Designing a nanobody against a phage glutaredoxin

The target, a glutaredoxin from unclassified Kyanoviridae (possibly one domain of the protein): MKVFTVYSKNGCPYCTKVVSALQLAELQYVELKLDRDFDKNQFYADFGQGSTFPQVSVDGKTIGGCMETVKYLKENKLV

The starting nanobody: QVQLQESGGGLVQAGGSLRLSCTASGRISRTYSMGWFRQAPGKDREFVAAIIWAADITDNAGSVKGRFTISRDNAKNTVYLQMNSLKPEDTAVYYCAAKRLTRPLLPGNIDYWGQGTQVTVSS

Predicted structure:
């Protein structure tokens, strides 16, 4: 079973877009929020300095931001 | 920086039940998965069950599906493994584990291990 993890923040349109895409595809996901669930130090440790929001992983593998996630969904026939 | 302490192991008859607990000494980030691996004599460590801390999303190995249930108590910083319908094949040292969600669920990707607790299932 695939579980998507979205590293998100408030005021982030691409974060909203990727979560909406996962919801519409009826995929299992968890949305984590900056300053609620993690801080920037944890974020950069996981994704590298200079990384931007969102960051998405699936089953322990980082797939990228919003555009990479939509591409992943299409390529894996999840939409 | 995080220490994991298991408890609840012991000797139980086949068909019986046991509940393992794993308490973390520090705050576990909501970006972690916690779970259990086990190691029988002469075998490699194998995955048993995991829970995504932030969302109560669980996964079980096929060999324990329907018999074992993983859960958490956020206030106590504790993960439980409820083991029902135990079989002699379940005899192993059970290890609590924690890993970041950005890593695959494999022994080499575990960030924190407990010391292990013995479970012995007699016939």
């Amino acid at each position: 079973m695939k579980v998507f993890t979205v590293y998100s923040k408030n005021g982030c349109p691409y974060c909203t877009k990727v979560v909406s895409a996962l919801q519409l595809a009826e995929l299992q996901y968890v949305e984590l929020k900056l300053d609620r669930d993690f801080d920037k130090n944890q974020f950069y440790a996981d994704f590298g300095q200079g990384s931007t929001f969102p960051q998405v992983s699936v089953d322990g593998k980082t797939i990228g931001g919003c555009m990479e996630t939509v591409k992943y969904l299409k390529e894996n026939k999840l939409v | 920086q995080v220490q994991l302490q298991e408890s609840g192991g012991g000797l139980v008859q086949a068909g019986g039940s046991l509940r393992l607990s794993c308490t973390a000494s520090g705050r576990i980030s909501r970006t972690y998965s916690m779970g259990w691996f086990r190691q029988a004599p002469g075998k490699d460590r194998e995955f048993v069950a995991a829970i995504i801390w932030a969302a109560d999303i669980t996964d079980n190995a096929g060999s324990v599906k329907g018999r074992f249930t993983i859960s958490r108590d956020n206030a106590k910083n504790t993960v439980y493994l409820q083991m029902n319908s135990l079989k002699p094949e379940d005899t192993a040292v059970y290890y609590c584990a924690a890993k970041r969600l950005t890593r695959p669920l494999l022994p080499g990707n575990i960030d924190y291990w407990g010391q292990g607790t013995q479970v012995t299932v007699s016939s």

The site spans the target's strands (including Val3, Thr5, Tyr7, Val30, Leu32 and Lys61), a helix (Gln42, Asp46, Phe47) and nearby loops (including Arg36, Asp37, Phe38 and Gly60). The binder meets it with CDR1 (Arg30, Thr31), CDR2 (Ile52, Ala55, Ile57) and CDR3 (Arg100, Thr102). Numbering runs sequentially along each chain, not by an antibody scheme.

All structures and changes in binding here come from computation, not experiment. Each candidate edits the baseline, the best design so far, which is initially the starting nanobody.

1. What do Thr31Ser, Trp53Val, Ala55Ser and Ile57Tyr do together? Thr31 packs against the target's Leu32 and Phe38, Ala55 against its Val30 and Ile57 against its Val3, while Trp53 has no steady contact. Result: Predicted affinity is about level, and the baseline stays. Ser31 trades its packing for a hydrogen bond to target Gln42, Ser55 only grazes Val30, and Tyr57 adds target Met1. The binder's Ser29 also hydrogen-bonds to the target's Asp37 backbone. Gains and losses may cancel.

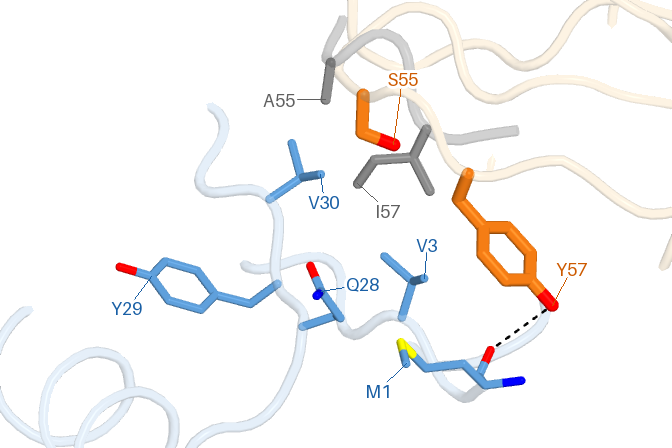
Ile57Tyr and Ala55Ser near target Met1, Val3 and Val30, with old side chains gray, new ones orange and target residues blue. The close-ups each come from a single predicted structure, whose polar contacts are dashed; only those that persist from model to model count as bonds in the text.

2. How does Thr31Ile fare alone? This CDR1 threonine rests on the target's Leu32 and Phe38. Result: The candidate comes out far behind in the prediction, with no reliable docking arrangement. Isoleucine might seem suited to such hydrophobic neighbors, but it is larger and lacks a hydroxyl. The position may need something small or polar.

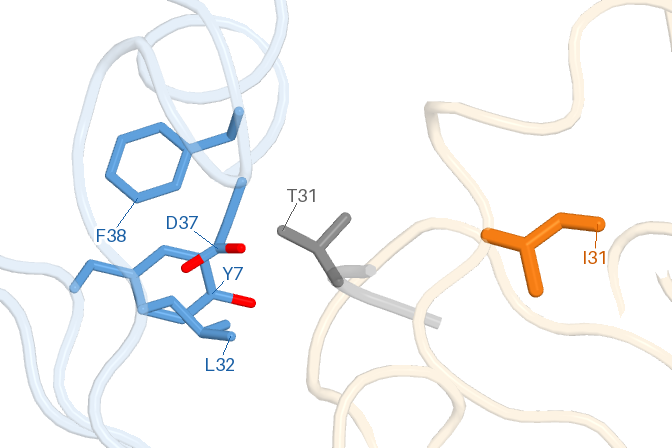
Thr31Ile, overlaid on the baseline's pose, with target Leu32, Asp37 and Phe38.

3. What about Ile57Leu, in CDR2? The isoleucine lies against the target's Val3. Result: Binding is less likely, by the model, which cannot settle on a placement. The two side chains are equal in size and differ in branching, so shape probably matters here beyond hydrophobicity.

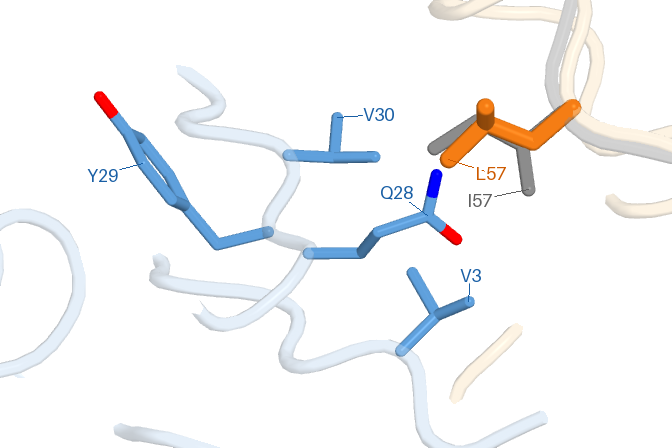
Ile57Leu with target Val3, Gln28, Tyr29 and Val30.

4. What follows from Pro104Glu, in CDR3? The proline only brushes the target's Asp59 and Gly60. Result: Predicted affinity increases, and this candidate becomes the baseline. Glu104 packs against target Lys61 and forms a salt bridge with it. The longer, negative side chain apparently reaches a partner that proline cannot.

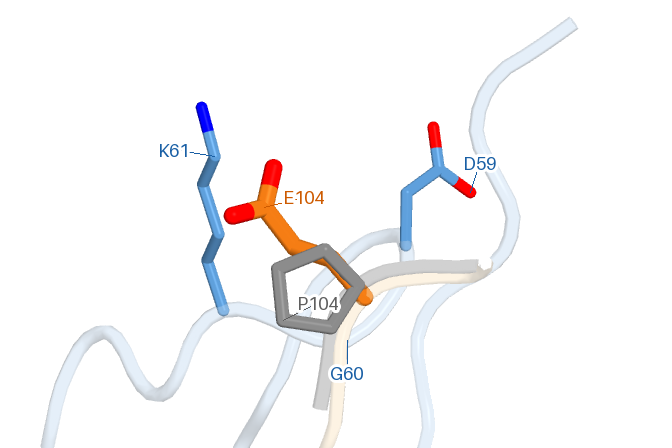
Pro104Glu with target Asp59, Gly60 and Lys61.

5. How do Thr102Asn and Gly108Glu change things? In CDR3, Thr102 sits against the target's Tyr7, Asp46 and Phe47, and Gly108 makes no lasting contact. Result: The pair comes out ahead in the prediction, and both edits are carried forward. Asn102 keeps that packing and adds a backbone hydrogen bond to Tyr7. Glu108 finds no steady partner, and Glu104 loses its salt bridge. The new hydrogen bond is a plausible contributor, though neither edit is tested alone.

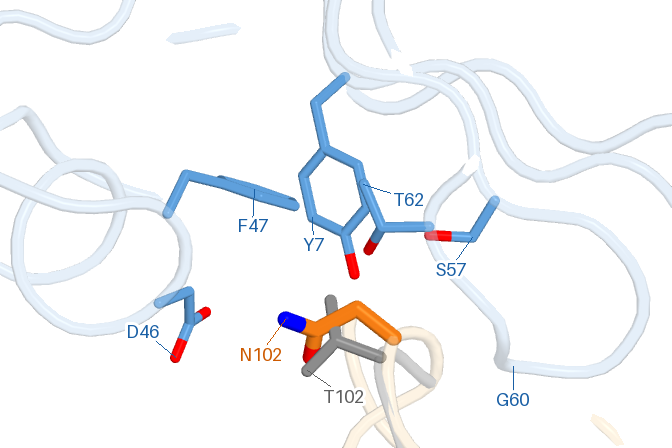
Thr102Asn with target Tyr7, Asp46 and Phe47.

6. What happens with Ile57Tyr and Leu106Thr? Ile57 touches the target's Val3, while Leu106, in CDR3, has no consistent partner. Result: The edits are predicted to be harmless but no real help, so the baseline stands. Tyr57 spreads over target Val3, Gln28, Tyr29 and Val30 and hydrogen-bonds to the Tyr29 backbone, while Thr106 stays uninvolved. A wider footprint need not raise predicted affinity.

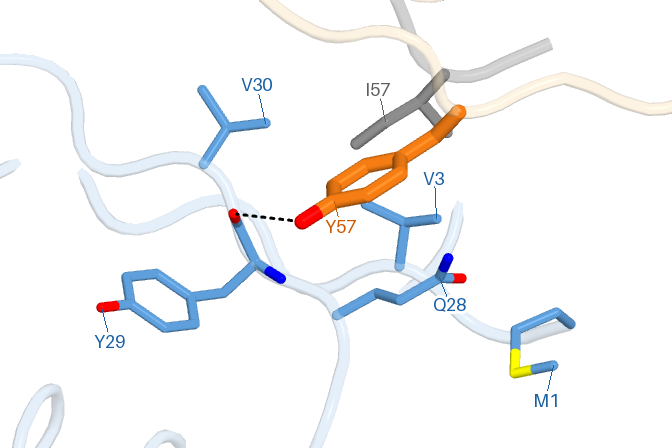
Ile57Tyr with target Val3, Gln28, Tyr29 and Val30.

7. Where do Arg30Leu, Thr31Ile, Thr58Lys and Arg100Gly lead? Arg30 forms a salt bridge with the target's Asp37, close to its like-charged Arg36, and Arg100 forms one with its Asp46. Thr31 now packs on target Leu32, Asp37 and Phe38 and hydrogen-bonds to Gln42. Thr58 has no steady contact. Result: Predicted affinity decreases sharply, and no dependable complex emerges. Removing the arginines' charge pairing is probably costly, but Thr31Ile, already damaging alone, could account for the drop.

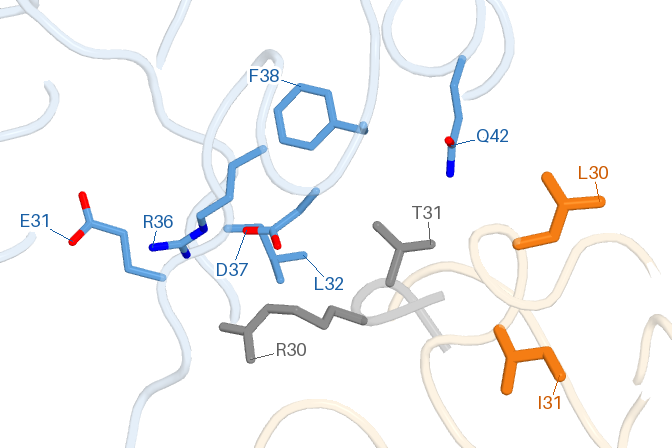
Arg30Leu and Thr31Ile, overlaid on the baseline's pose, with target Leu32, Arg36, Asp37, Phe38 and Gln42.

8. What is the effect of Arg30Lys with Ile57Val? Arg30 pairs with the target's Asp37, near its Arg36, and Ile57 leans on its Val3. Result: This candidate comes out behind in the prediction. Lys30 keeps the salt bridge, and Val57 touches target Val3, Gln28 and Val30. Other contacts shift: binder Thr31 exchanges target Leu32 for Tyr7, and binder Asn102 stops packing on Tyr7 while gaining a hydrogen bond to the target's Asp46 backbone. That rearrangement may be the cost, and either edit could cause it.

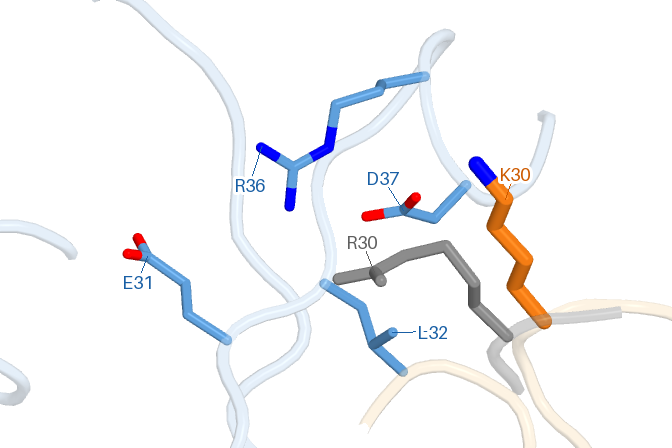
Arg30Lys with target Glu31, Leu32, Arg36 and Asp37.

9. How does the binder respond to Ser29Gly, Arg100Tyr, Leu101Phe and Asn102Leu? Ser29 grazes the target's Asp37, Arg100 pairs with its Asp46, Leu101 packs on its Thr5, and Asn102 sits among its Tyr7, Asp46 and Phe47. Result: The set is predicted to be very harmful, leaving no trustworthy pose. CDR3 loses a charge and a polar amide while taking on aromatic rings. Any of these could spoil the fit.

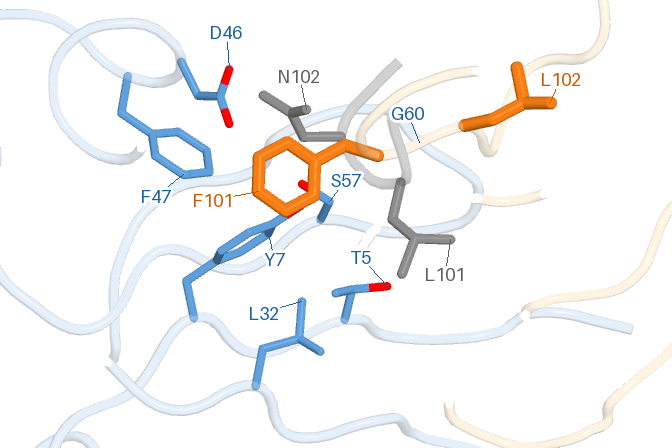
Asn102Leu and Leu101Phe, overlaid on the baseline's pose, with target Thr5, Tyr7, Asp46 and Phe47.

10. What comes of Arg100Glu with Leu101Ile? Arg100 makes its salt bridge to the target's Asp46, and Leu101 rests on its Thr5. Result: By the model, the candidate is much less likely to bind. Ile101 still touches Thr5. Glu100 hydrogen-bonds to target Gln42 but puts a negative charge near Asp46, and binder Asn102 loses its packing on that aspartate. Turning attraction into repulsion is the likeliest cause, although the edits are not separated.

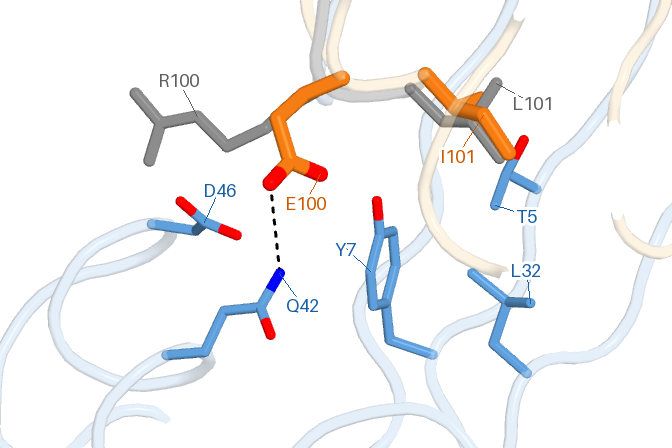
Leu101Ile and Arg100Glu with target Thr5, Gln42 and Asp46.

11. What about Ile52Val, Ile57Tyr, Leu105Ile and Leu106Thr together? In CDR2, Ile52 packs on the target's Val3 and Val30, and Ile57 on its Val3. Neither CDR3 leucine has a steady contact. Result: Predicted affinity increases, and all four edits enter the baseline. Val52 only skims Val30, Tyr57 lies on target Val3 and Gln28, and Ile105 and Thr106 have no lasting partners. Binder Arg30 gains a hydrogen bond to the target's Glu31 backbone. Since Ile57Tyr with Leu106Thr was neutral earlier, the other edits or the combination may matter. Perhaps a smaller residue 52 lets the loops settle differently.

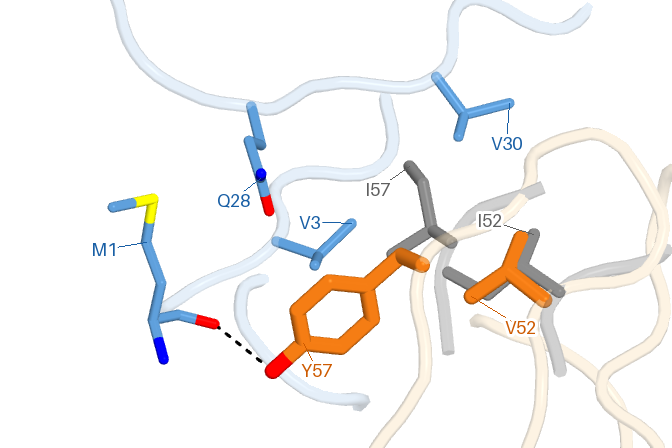
Ile57Tyr and Ile52Val with target Val3, Gln28 and Val30.

12. What does Asn102Arg do? The asparagine nestles against the target's Tyr7, Asp46 and Phe47. Result: The edit is predicted to be strongly harmful, and the model cannot place the binder with confidence. Although arginine could in principle pair with Asp46, it is probably too long for a space that accommodates threonine and asparagine.

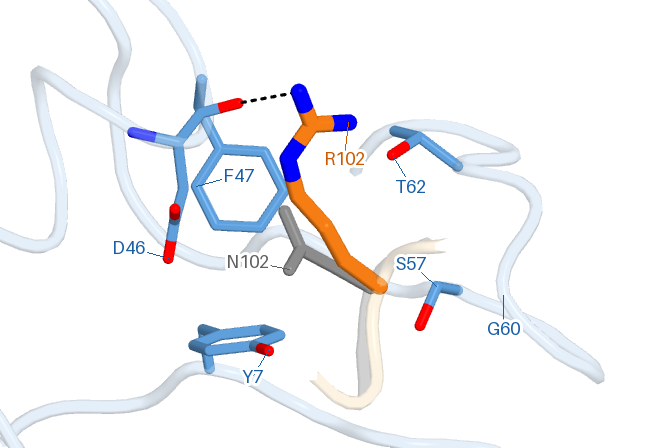
Asn102Arg with target Tyr7, Asp46 and Phe47.

13. How does Tyr57Phe compare? The tyrosine lies over the target's Val3 and Gln28. Result: The candidate comes out about even in the prediction, and tyrosine stays. Phe57 keeps those contacts and also touches target Tyr29 and Val30. The edit removes only a hydroxyl, so the ring appears sufficient on this surface.

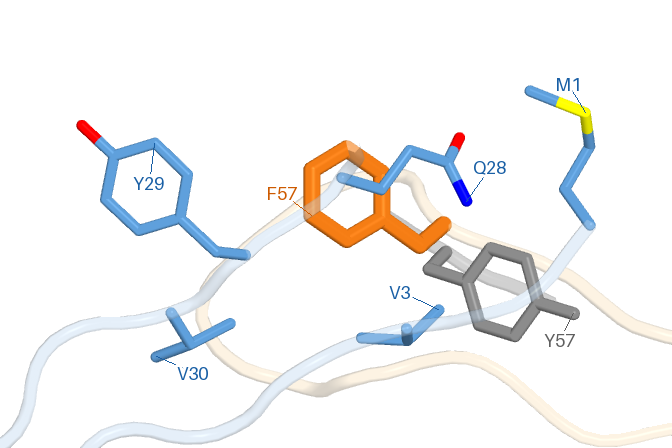
Tyr57Phe with target Val3, Gln28, Tyr29 and Val30.

14. What happens with Val52Phe, Ala55Met, Leu101Trp and Arg103Gln? Val52 and Ala55 lightly touch the target's Val30, and Leu101 packs on its Thr5. Arg103 forms a salt bridge with target Asp46 and a backbone-to-backbone hydrogen bond with target Gly60. Result: Binding becomes far less likely, by the model, and no convincing arrangement is found. Three side chains grow and a positive charge disappears, so crowding, lost attraction or both may be responsible.

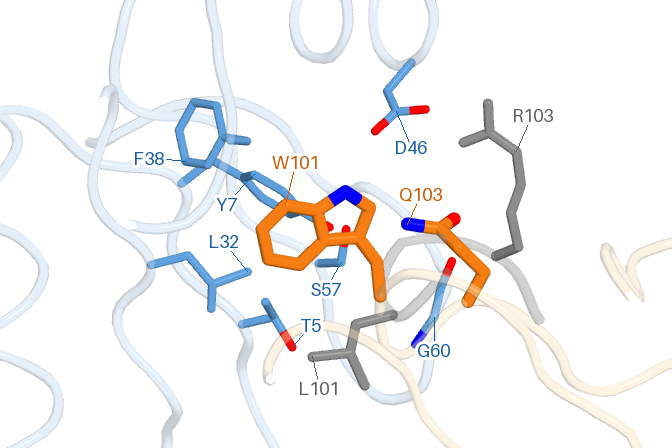
Leu101Trp and Arg103Gln, overlaid on the baseline's pose, with target Thr5, Tyr7, Asp46 and Gly60.

15. Where do Asn102Tyr and Glu104Asp leave the design? Asn102 contacts the target's Tyr7, Asp46 and Phe47, and Glu104 packs on its Lys61. Result: The pair comes out far behind in the prediction, without a reliable pose. Tyrosine may overfill position 102, as arginine seems to, and the shorter aspartate may fall short of Lys61. Their shares cannot be told apart.

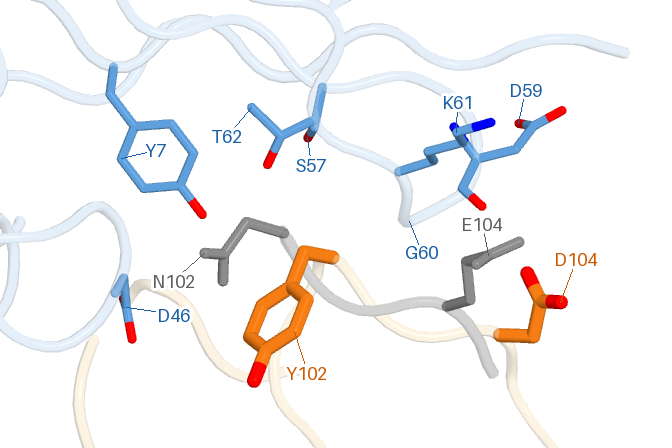
Asn102Tyr and Glu104Asp with target Tyr7, Asp46 and Lys61.

16. What is the effect of Val52Leu? The valine makes only glancing contact with the target's Val30. Result: Predicted affinity decreases steeply. Leu52 just brushes target Val3 and Val30, but CDR1 changes too: Arg30 loses its hydrogen bond to the target's Glu31 backbone, and Thr31 leaves target Asp37 for Phe38. Binder Asn102 gains a hydrogen bond to the target's Asp46 backbone. Valine and isoleucine both branch close to the backbone, so leucine's different shape may alter how the loops sit.

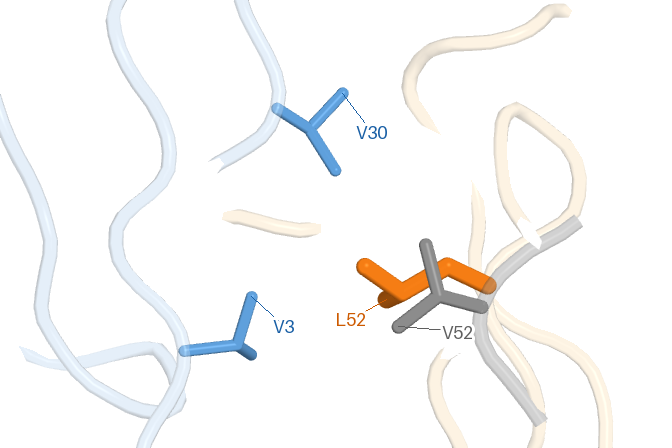
Val52Leu with target Val3 and Val30.

17. And Glu104Pro, which restores the starting residue? The glutamate packs against the target's Lys61, now without a salt bridge. Result: The reversal is predicted to be very harmful. Pro104 touches target Gly60 and no longer reaches Lys61. In agreement with candidate 4, glutamate's reach, its charge or its freer backbone seems to suit this spot.

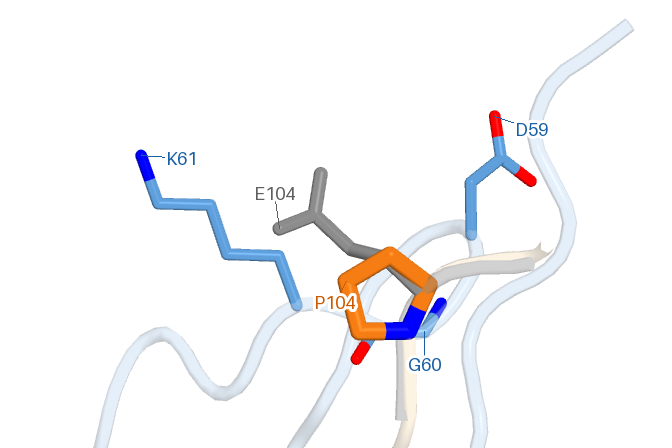
Glu104Pro with target Asp59, Gly60 and Lys61.

18. What do Thr31Glu and Asn102Ser do together? Thr31 packs on the target's Leu32 and Asp37, and Asn102 on its Tyr7, Asp46 and Phe47. Result: The model makes this candidate much less likely to bind. Glu31 packs on target Tyr7 and Leu32 and hydrogen-bonds to Tyr7 and Gln42, but approaches the like-charged Asp46. Ser102 still touches Tyr7 and Phe47 and hydrogen-bonds to Asp46. Binder Arg103 loses its backbone bond to target Gly60. Repulsion and that loss may outweigh the new bonds, though neither edit is isolated.

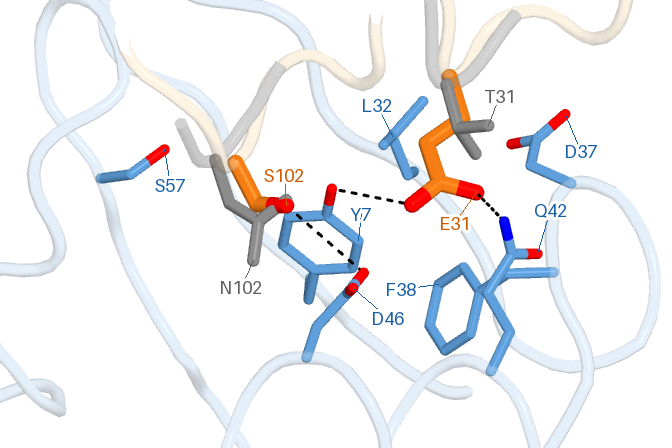
Asn102Ser and Thr31Glu with target Tyr7, Leu32, Gln42 and Asp46.

The best design overall is candidate 11, which carries Ile52Val, Ile57Tyr, Thr102Asn, Pro104Glu, Leu105Ile, Leu106Thr and Gly108Glu. It comes out far ahead of the start in the prediction, with a confidently modelled interface.

Its sequence: QVQLQESGGGLVQAGGSLRLSCTASGRISRTYSMGWFRQAPGKDREFVAAIVWAADYTDNAGSVKGRFTISRDNAKNTVYLQMNSLKPEDTAVYYCAAKRLNREITPENIDYWGQGTQVTVSS

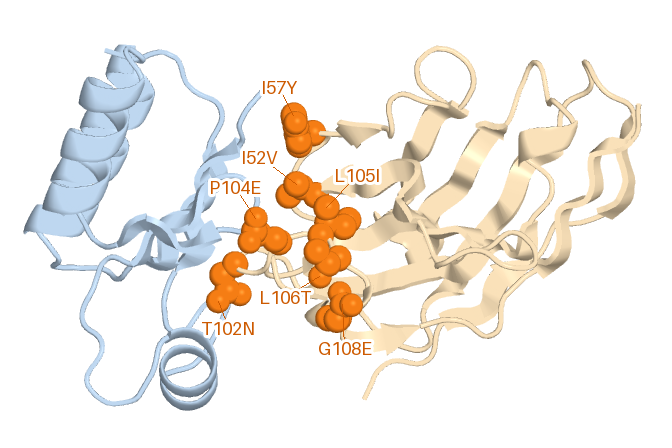
The final complex, with the target pale blue, the binder pale orange and side chains that differ from the start as orange spheres.

What, then, does this target want from a binder? The predictions favor positive charge facing its aspartates: Arg30 at target Asp37, and Arg100 and Arg103 at target Asp46, although these arginines are only ever changed alongside other edits. In CDR3 they also favor Leu101 on target Thr5, a compact polar Asn102 against target Tyr7, Asp46 and Phe47, and Glu104 beside target Lys61.

In CDR1 the predictions favor a small, uncharged residue with a hydroxyl at position 31, such as threonine, near target Leu32. In CDR2 they favor valine at 52 near target Val30, while tyrosine and phenylalanine serve about equally at 57, over target Val3 and Gln28.

They argue against negative charge close to target Asp46, bulky side chains at binder position 102, proline at 104, isoleucine at 31, and leucine at 52 or 57. Even a swap between similar hydrophobic residues can carry a large predicted cost, and extra contacts alone do not ensure a predicted gain.